Scientist: The target is an archaeal Holliday junction resolvase.

Target sequence: MNSRQRGRTTEKKAERELIADGWTVYLVPPSKQWQRSQDIFNIFDLFTVRRGKFRLVQIKTNNLPNLQPFKEFWQENICPNLSVEVWIFYTKGKSKKYKGWRKIVI

Starting minibinder: DEEEERELEEKVEAMIRMALRMFAIVSRLMRRASGRDREKLERIFRQIEELAEELERELRELRA

Predicted starting complex, target first:
């Protein structure tokens, strides 16, 4: 399985988990991103809603991204019913001590 | 007290602003979406509408 296929598999895992927990989930399509905008869907993979709460989630596989853009987004959009999250799924790689989800709330 | 009420009003106003941003984004995506994607976005749009109505009611009560 190549890295692109692994990334899509990880995103679908996250989608399934959130749906099972009762969220309405929109998984952003892997469309071409030649034209970028300041829309939240350009920097997040999942937009979820439940009972008046929003969760914006970026999904990564085996790679902790630079968190600064997500911290900046949060600082500009602080809101009681919003959560900005980065989820990293660690597969059984080399010497990783634990495997599975690392979920960071910004 | 008055300080506590002001803080609550500010929080409600922030949530209304976030809801409006979400409206704009979801509306833009819905114009380009079809089929299942559009249906998902429409469900999200309706949830945002319900939230906005609730928040506007809360804000009116706080200002009364």
């Amino acid at each position: 399985m190549n890295s692109r296929q692994r990334g899509r598999t990880t995103e679908k895992k996250a989608e399934r988990e959130l749906i099972a927990d009762g969220w309405t989930v929109y998984l952003v399509p892997p469309s071409k991103q030649w034209q970028r905008s300041q829309d939240i869907f350009n920097i997040f993979d999942l937009f979820t809603v439940r009972r008046g709460k929003f969760r914006l989630v970026q999904i990564k596989t085996n790679n902790l991204p630079n968190l600064q853009p997500f911290k900046e987004f949060w600082q500009e959009n602080i809101c009681p019913n919003l959560s900005v999250e980065v989820w990293i799924f660690y597969t059984k790689g080399k010497s990783k001590k634990y495997k599975g989800w690392r979920k960071i709330v910004i | 007290d008055e300080e506590e009420e002001r803080e609550l009003e500010e929080k409600v106003e922030a949530m209304i602003r976030m809801a409006l941003r979400m409206f704009a984004i979801v509306s833009r995506l819905m114009r380009r979406a079809s089929g299942r994607d559009r249906e998902k976005l429409e469900r999200i749009f309706r949830q945002i509408e319900e939230l906005a109505e609730e928040l506007e009611r809360e804000l009116r009560e706080l200002r009364a």

Colleague: The structures and binding effects, however plausible, are all computed rather than measured.

Scientist: Binder Q47, in helix 2, hydrogen-bonds to the target's T24 and rests against its V49. What does Q47→L do?

Colleague: Computed binding goes down, and the mutant has no reliably predicted placement on the target. Leucine's side chain cannot hydrogen-bond, so losing the link to T24 is a likely cause. The starting design remains the current lead.

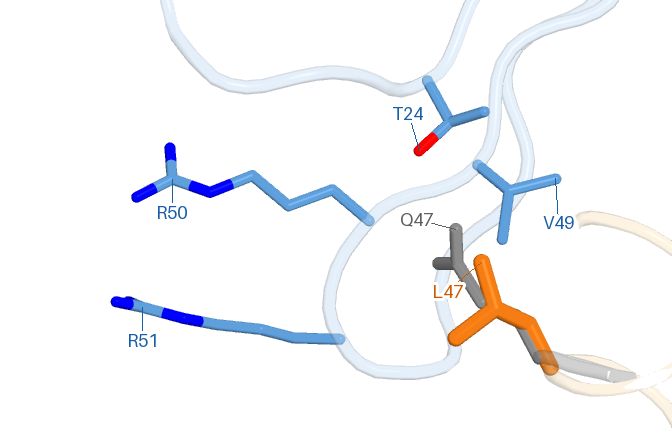
Q47→L, overlaid on the earlier pose near target T24, V49, R50 and R51, with the old side chain gray, the new one orange and target residues blue. Only one of the repeated predictions is pictured each time, with dashes for its possible hydrogen bonds; the text goes by what most predictions agree on, which may be fewer bonds.

Scientist: A19, in the binder's helix 1, has no consistent contact with the target. What about A19→S?

Colleague: Computed binding goes up, making this mutant the current lead. Serine just grazes the target's F54. Its hydroxyl might subtly alter how the helix sits, but so faint a contact doesn't explain the gain.

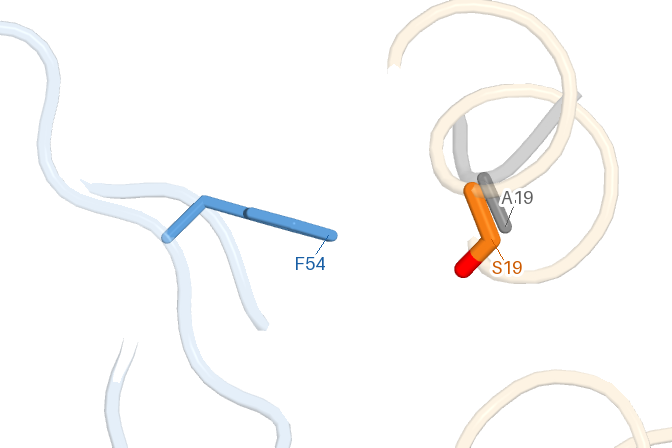
A19→S beside target F54.

Scientist: Binder M15, in helix 1, lies against the target's loop residues P80 and N81. How does M15→K fare?

Colleague: Computed binding holds about level, so methionine stays. Lysine touches the same residues, probably because its long hydrocarbon stem can stand in for methionine. Elsewhere, binder I25 loses contact with target I40.

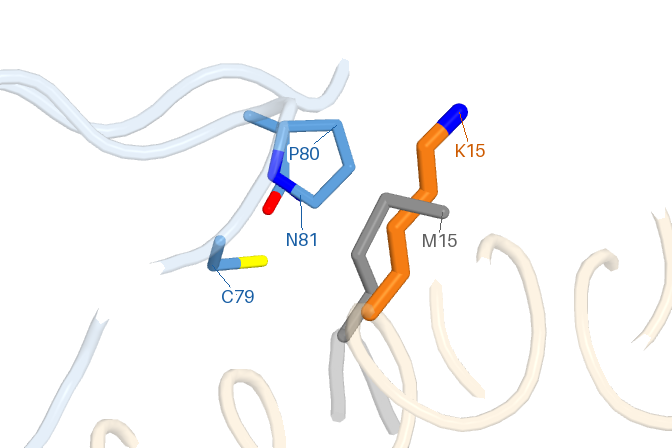
M15→K with target C79, P80 and N81.

Scientist: R28, in binder helix 1, forms a salt bridge with target D39 in the starting design, but has no lasting partner in the current lead. And R28→M?

Colleague: There is little change in computed binding, and the substitution isn't kept. Methionine settles against the target's W34. That is a reasonable nonpolar pairing, but it apparently adds little here.

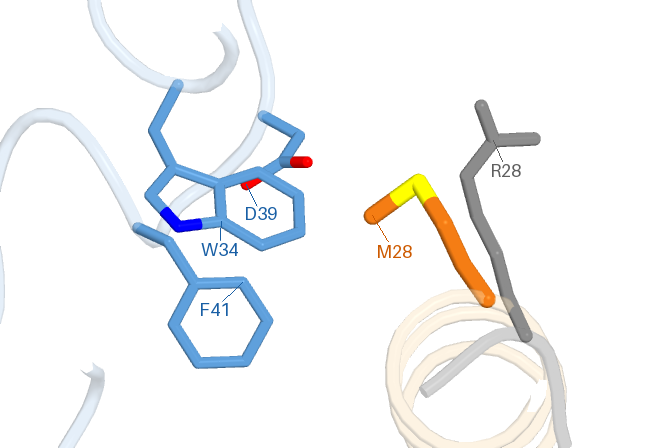
R28→M with target W34, D39 and F41.

Scientist: What if that same unpartnered arginine becomes histidine, R28→H?

Colleague: Again computed binding stays much the same. The shorter histidine only brushes target Q38. With arginine, methionine and histidine performing alike, this position seems to contribute little in the current lead, which retains R28.

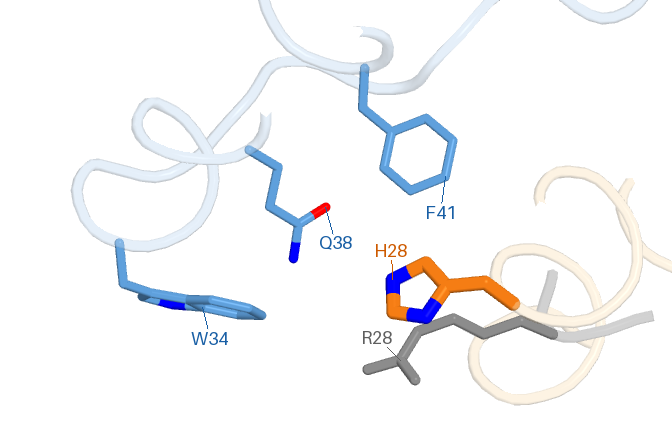
R28→H with target W34, Q38 and F41.

Scientist: Binder R21, in helix 1, hydrogen-bonds to the target's loop residue N77. What happens with R21→K?

Colleague: This one sends computed binding up and becomes the current lead. Lysine preserves both the positive charge and the hydrogen bond to N77. Its smaller tip may fit more easily than arginine's broad guanidinium group, though the contacts themselves show no difference.

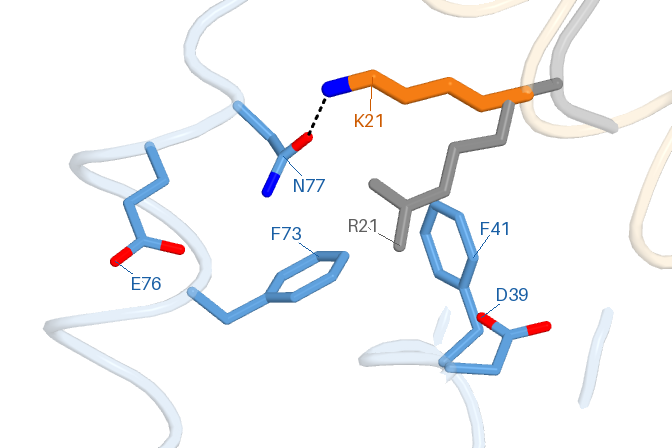
R21→K with target D39, F41, F73, E76 and N77.

Scientist: Now K21 holds that bond to target N77. Suppose its charge is reversed, K21→E?

Colleague: Computed binding goes down sharply, and no dependable bound arrangement emerges. The target's acidic E76 is nearby, so repulsion between negative charges is a plausible reason. Lysine stays.

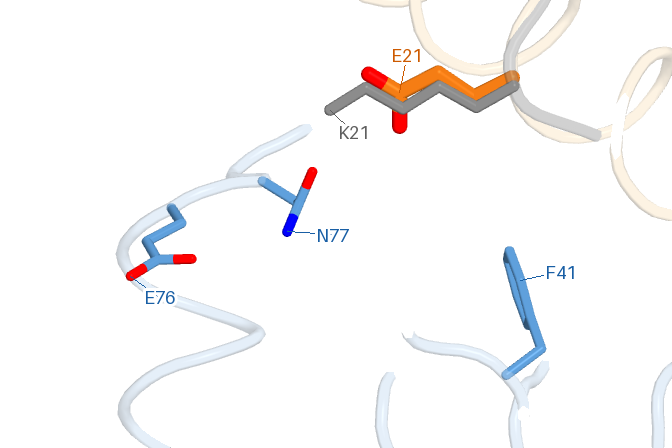
K21→E with target F41, E76 and N77.

Scientist: A14, in binder helix 1, only skims the target's I78 and C79. What comes of A14→I?

Colleague: Up goes computed binding, and isoleucine joins the current lead. It nestles against target C79 and P80, so the larger nonpolar side chain probably covers loop surface that alanine could hardly reach. The gain comes despite binder M22 losing contact with target L56.

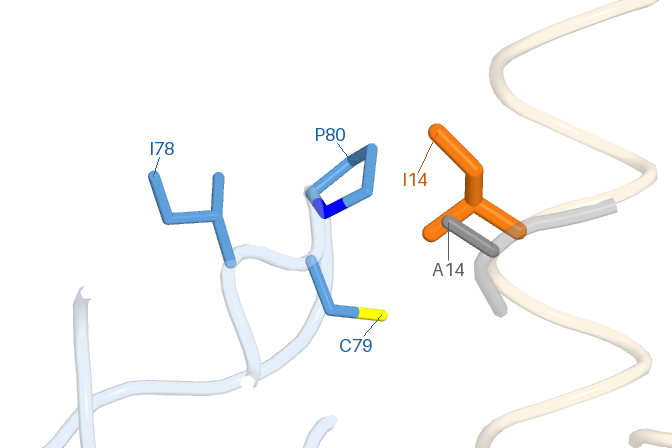
A14→I with target I78, C79 and P80.

Scientist: Binder F23, also in helix 1, makes no regular contact with the target. Does F23→L matter?

Colleague: Computed binding is essentially unchanged. Leucine doesn't engage the target either, and exchanging one hydrophobic residue for another away from the interface presumably disturbs little. The current lead keeps phenylalanine.

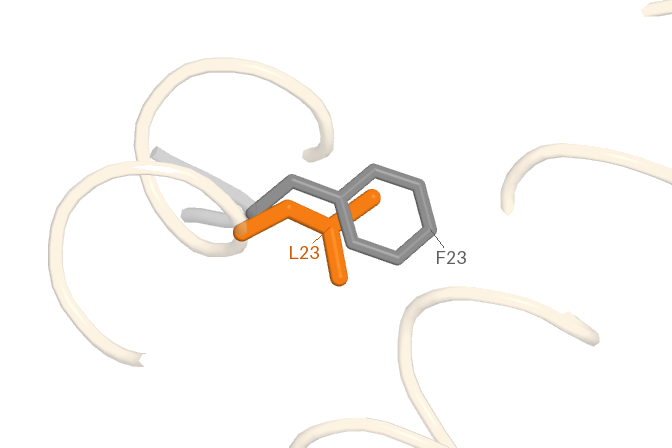
F23→L, with no target residue close enough to be drawn.

Scientist: The binder's L51, in helix 2, sits against target G52 and F54. What is the effect of L51→A?

Colleague: It takes computed binding a long way down, so leucine stays. Alanine loses F54 and keeps only a glancing touch on G52. A methyl group is probably too short to cover the aromatic ring as leucine does.

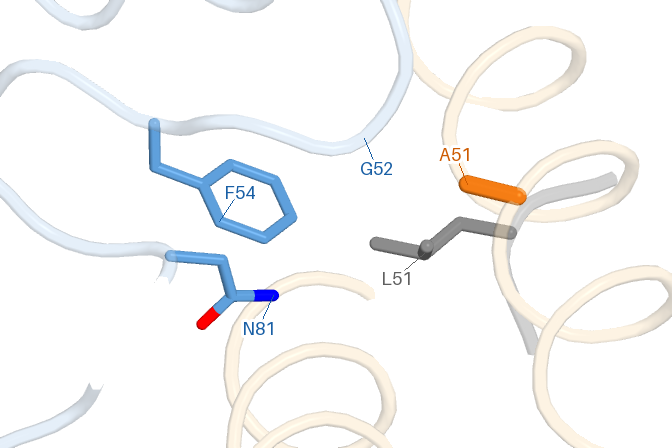
L51→A with target G52, F54 and N81.

Scientist: Back at binder Q47, with its hydrogen bond to target T24 and its contact with V49, how about Q47→Y?

Colleague: With tyrosine, computed binding goes down, and glutamine is retained. The ring still meets V49, but the bond to T24 is gone. Tyrosine has a hydroxyl, yet holds it farther out on a rigid ring. Together with the leucine mutant, this suggests the site needs a polar group at glutamine's reach.

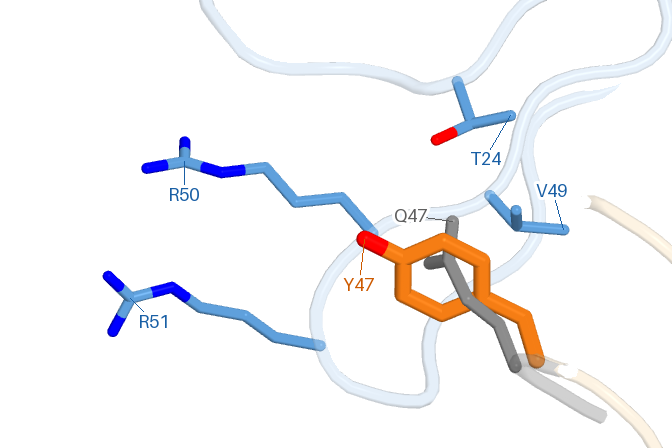
Q47→Y with target T24, V49, R50 and R51.

Scientist: M22, in binder helix 1, presses against F47 and F54 on the target's strands. What does M22→D give?

Colleague: Computed binding goes steeply down, leaving the binder's position on the target uncertain. Aspartate is short and charged, so it would likely give up methionine's nonpolar contact and pay a price for shedding water beside those aromatic rings. M22 remains.

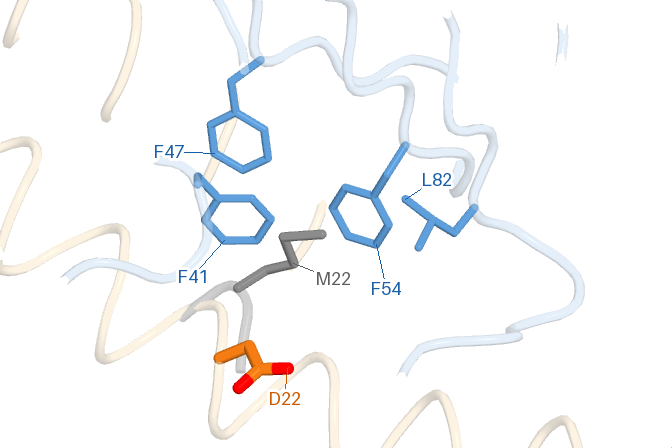
M22→D, overlaid on the earlier pose near target F41, F47, F54 and L82.

Scientist: Take binder L51 again, against target G52 and F54. How does L51→E turn out?

Colleague: Computed binding ends up far down, and the current lead stands. Glutamate touches the target's R51 and G52, but loses F54 and shows no salt bridge with that arginine. Both substitutions here give up F54, which points to nonpolar contact with that ring as leucine's main contribution.

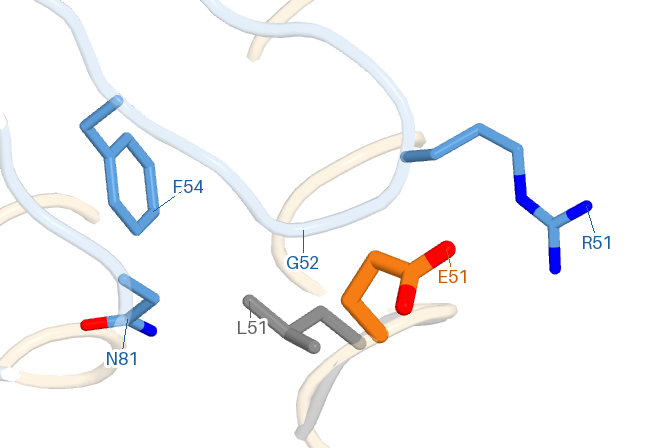
L51→E with target R51, G52, F54 and N81.

Scientist: Binder S19 makes only that faint contact with target F54. What if it reverts, S19→A?

Colleague: Computed binding goes down heavily, and the mutant lacks a trustworthy predicted pose, so serine stays. The contacts don't account for this. The starting design does dock with alanine here, so the effect may depend on the I14 and K21 the binder has since acquired.

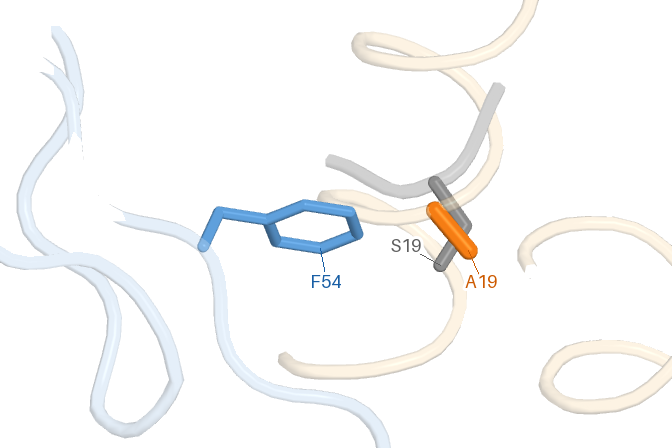
S19→A beside target F54.

Scientist: I25, in binder helix 1, leans on the target's loop residues I40 and F41. What happens with I25→E?

Colleague: Computed binding goes up by a large margin, and this mutant becomes the current lead. Glutamate keeps contact with both residues and adds a hydrogen bond to the backbone of F41. Binder R28 also gains a hydrogen bond to the backbone of target D39. Glutamate's stem probably preserves the packing while its carboxylate accepts a bond from a backbone NH. A loop with hydrophobic side chains can still offer polar partners along its main chain.

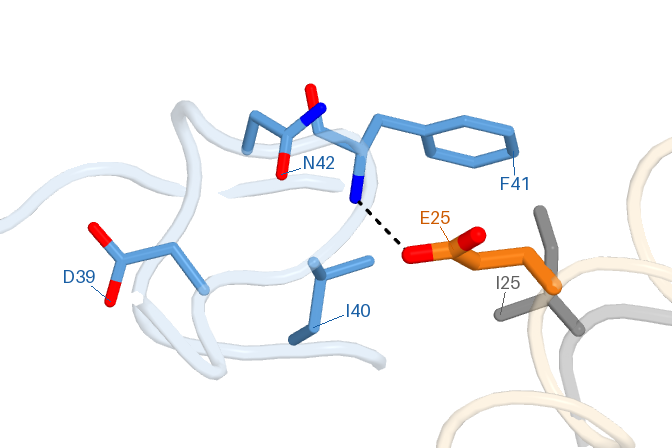
I25→E with target D39, I40, F41 and N42.

Scientist: Binder R32, farther along helix 1, lightly touches the target's R36. What about R32→Q?

Colleague: Computed binding hardly moves, so arginine is kept. Glutamine makes a hydrogen bond to target Q38 and removes a positive charge near R36, both of which sound helpful. At the edge of the interface, though, such a bond may be worth little more than the bonds to water it replaces.

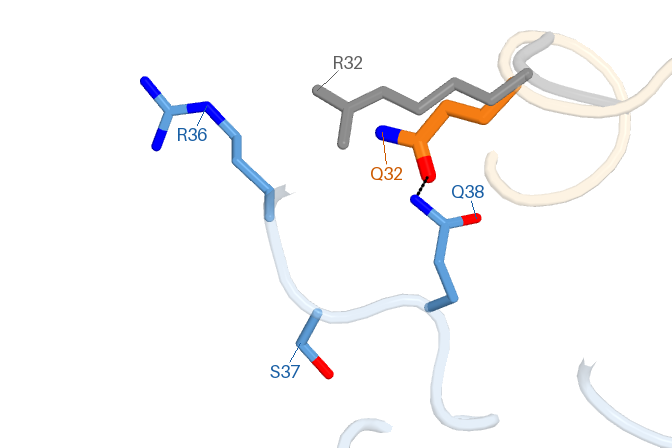
R32→Q with target R36, S37 and Q38.

Scientist: K21 in the binder still hydrogen-bonds to target N77. How does K21→I compare?

Colleague: It leaves computed binding about where it is, and lysine stays. Isoleucine gives up the N77 bond and rests against target F41 instead, which may compensate. So with E25 present, position 21 doesn't seem to need a positive charge. The glutamate mutant's large drop may then owe more to adding a negative one.

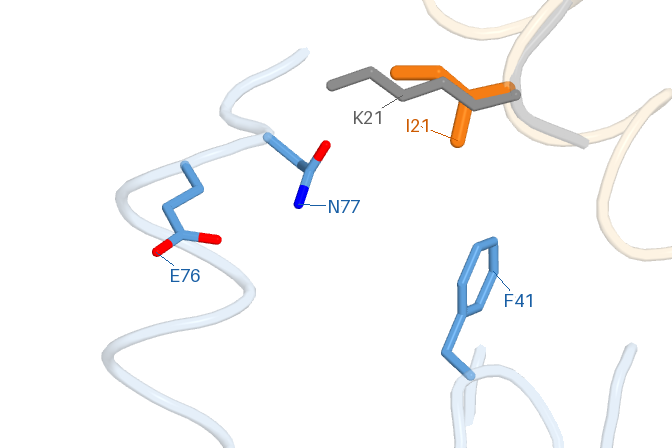
K21→I with target F41, E76 and N77.

Scientist: Which design comes out best overall?

Colleague: The current lead, carrying A14→I, A19→S, R21→K and I25→E. Its computed binding is far above the starting design's, and its interface is predicted with confidence.

Final sequence: DEEEERELEEKVEIMIRMSLKMFAEVSRLMRRASGRDREKLERIFRQIEELAEELERELRELRA

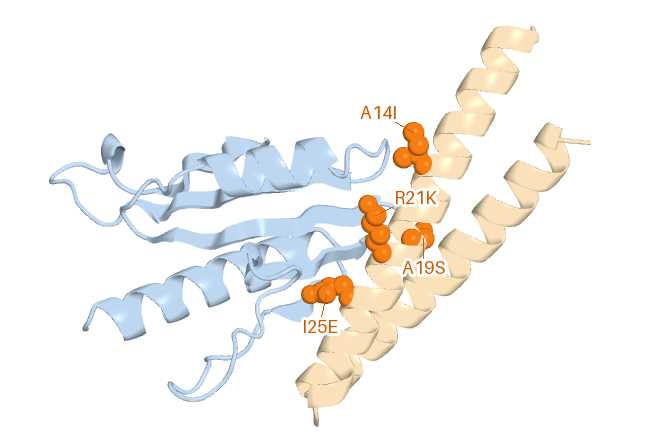
The final complex, with the target pale blue, the binder pale orange and the side chains that differ from the start as orange spheres.

Scientist: So what does this target want from a binder?

Colleague: The predictions favor substantial nonpolar side chains over the target's strands. Binder M22 covers target F41, F47, F54 and L56, while binder L51 and I48 also meet F54. Binder I44 spans target T24, Y26, F47 and V49, with binder V26 on F47 and binder L29, D37 and L41 around Y26. Of these, only positions 22 and 51 are tested by substitution.

Along the target's loop from N77 to N81, the predictions favor isoleucine over alanine at binder position 14. Binder K11, M15 and M18 also lie on this loop, and position 15 accepts lysine as readily as methionine.

They also favor precisely placed polar groups: binder E25 for the backbone of target F41, and binder Q47 for target T24. At binder position 21, lysine bonding to target N77 does better than arginine, and isoleucine can match it. Serine is preferred at binder position 19, for reasons the contacts leave open.

The things to avoid, by these predictions, are acidic residues at binder positions 21, 22 and 51, shrinking L51 to alanine, and trading Q47's hydrogen bond for hydrophobic bulk. The substitutions at binder positions 23, 28 and 32 make little computed difference, even when they add a contact.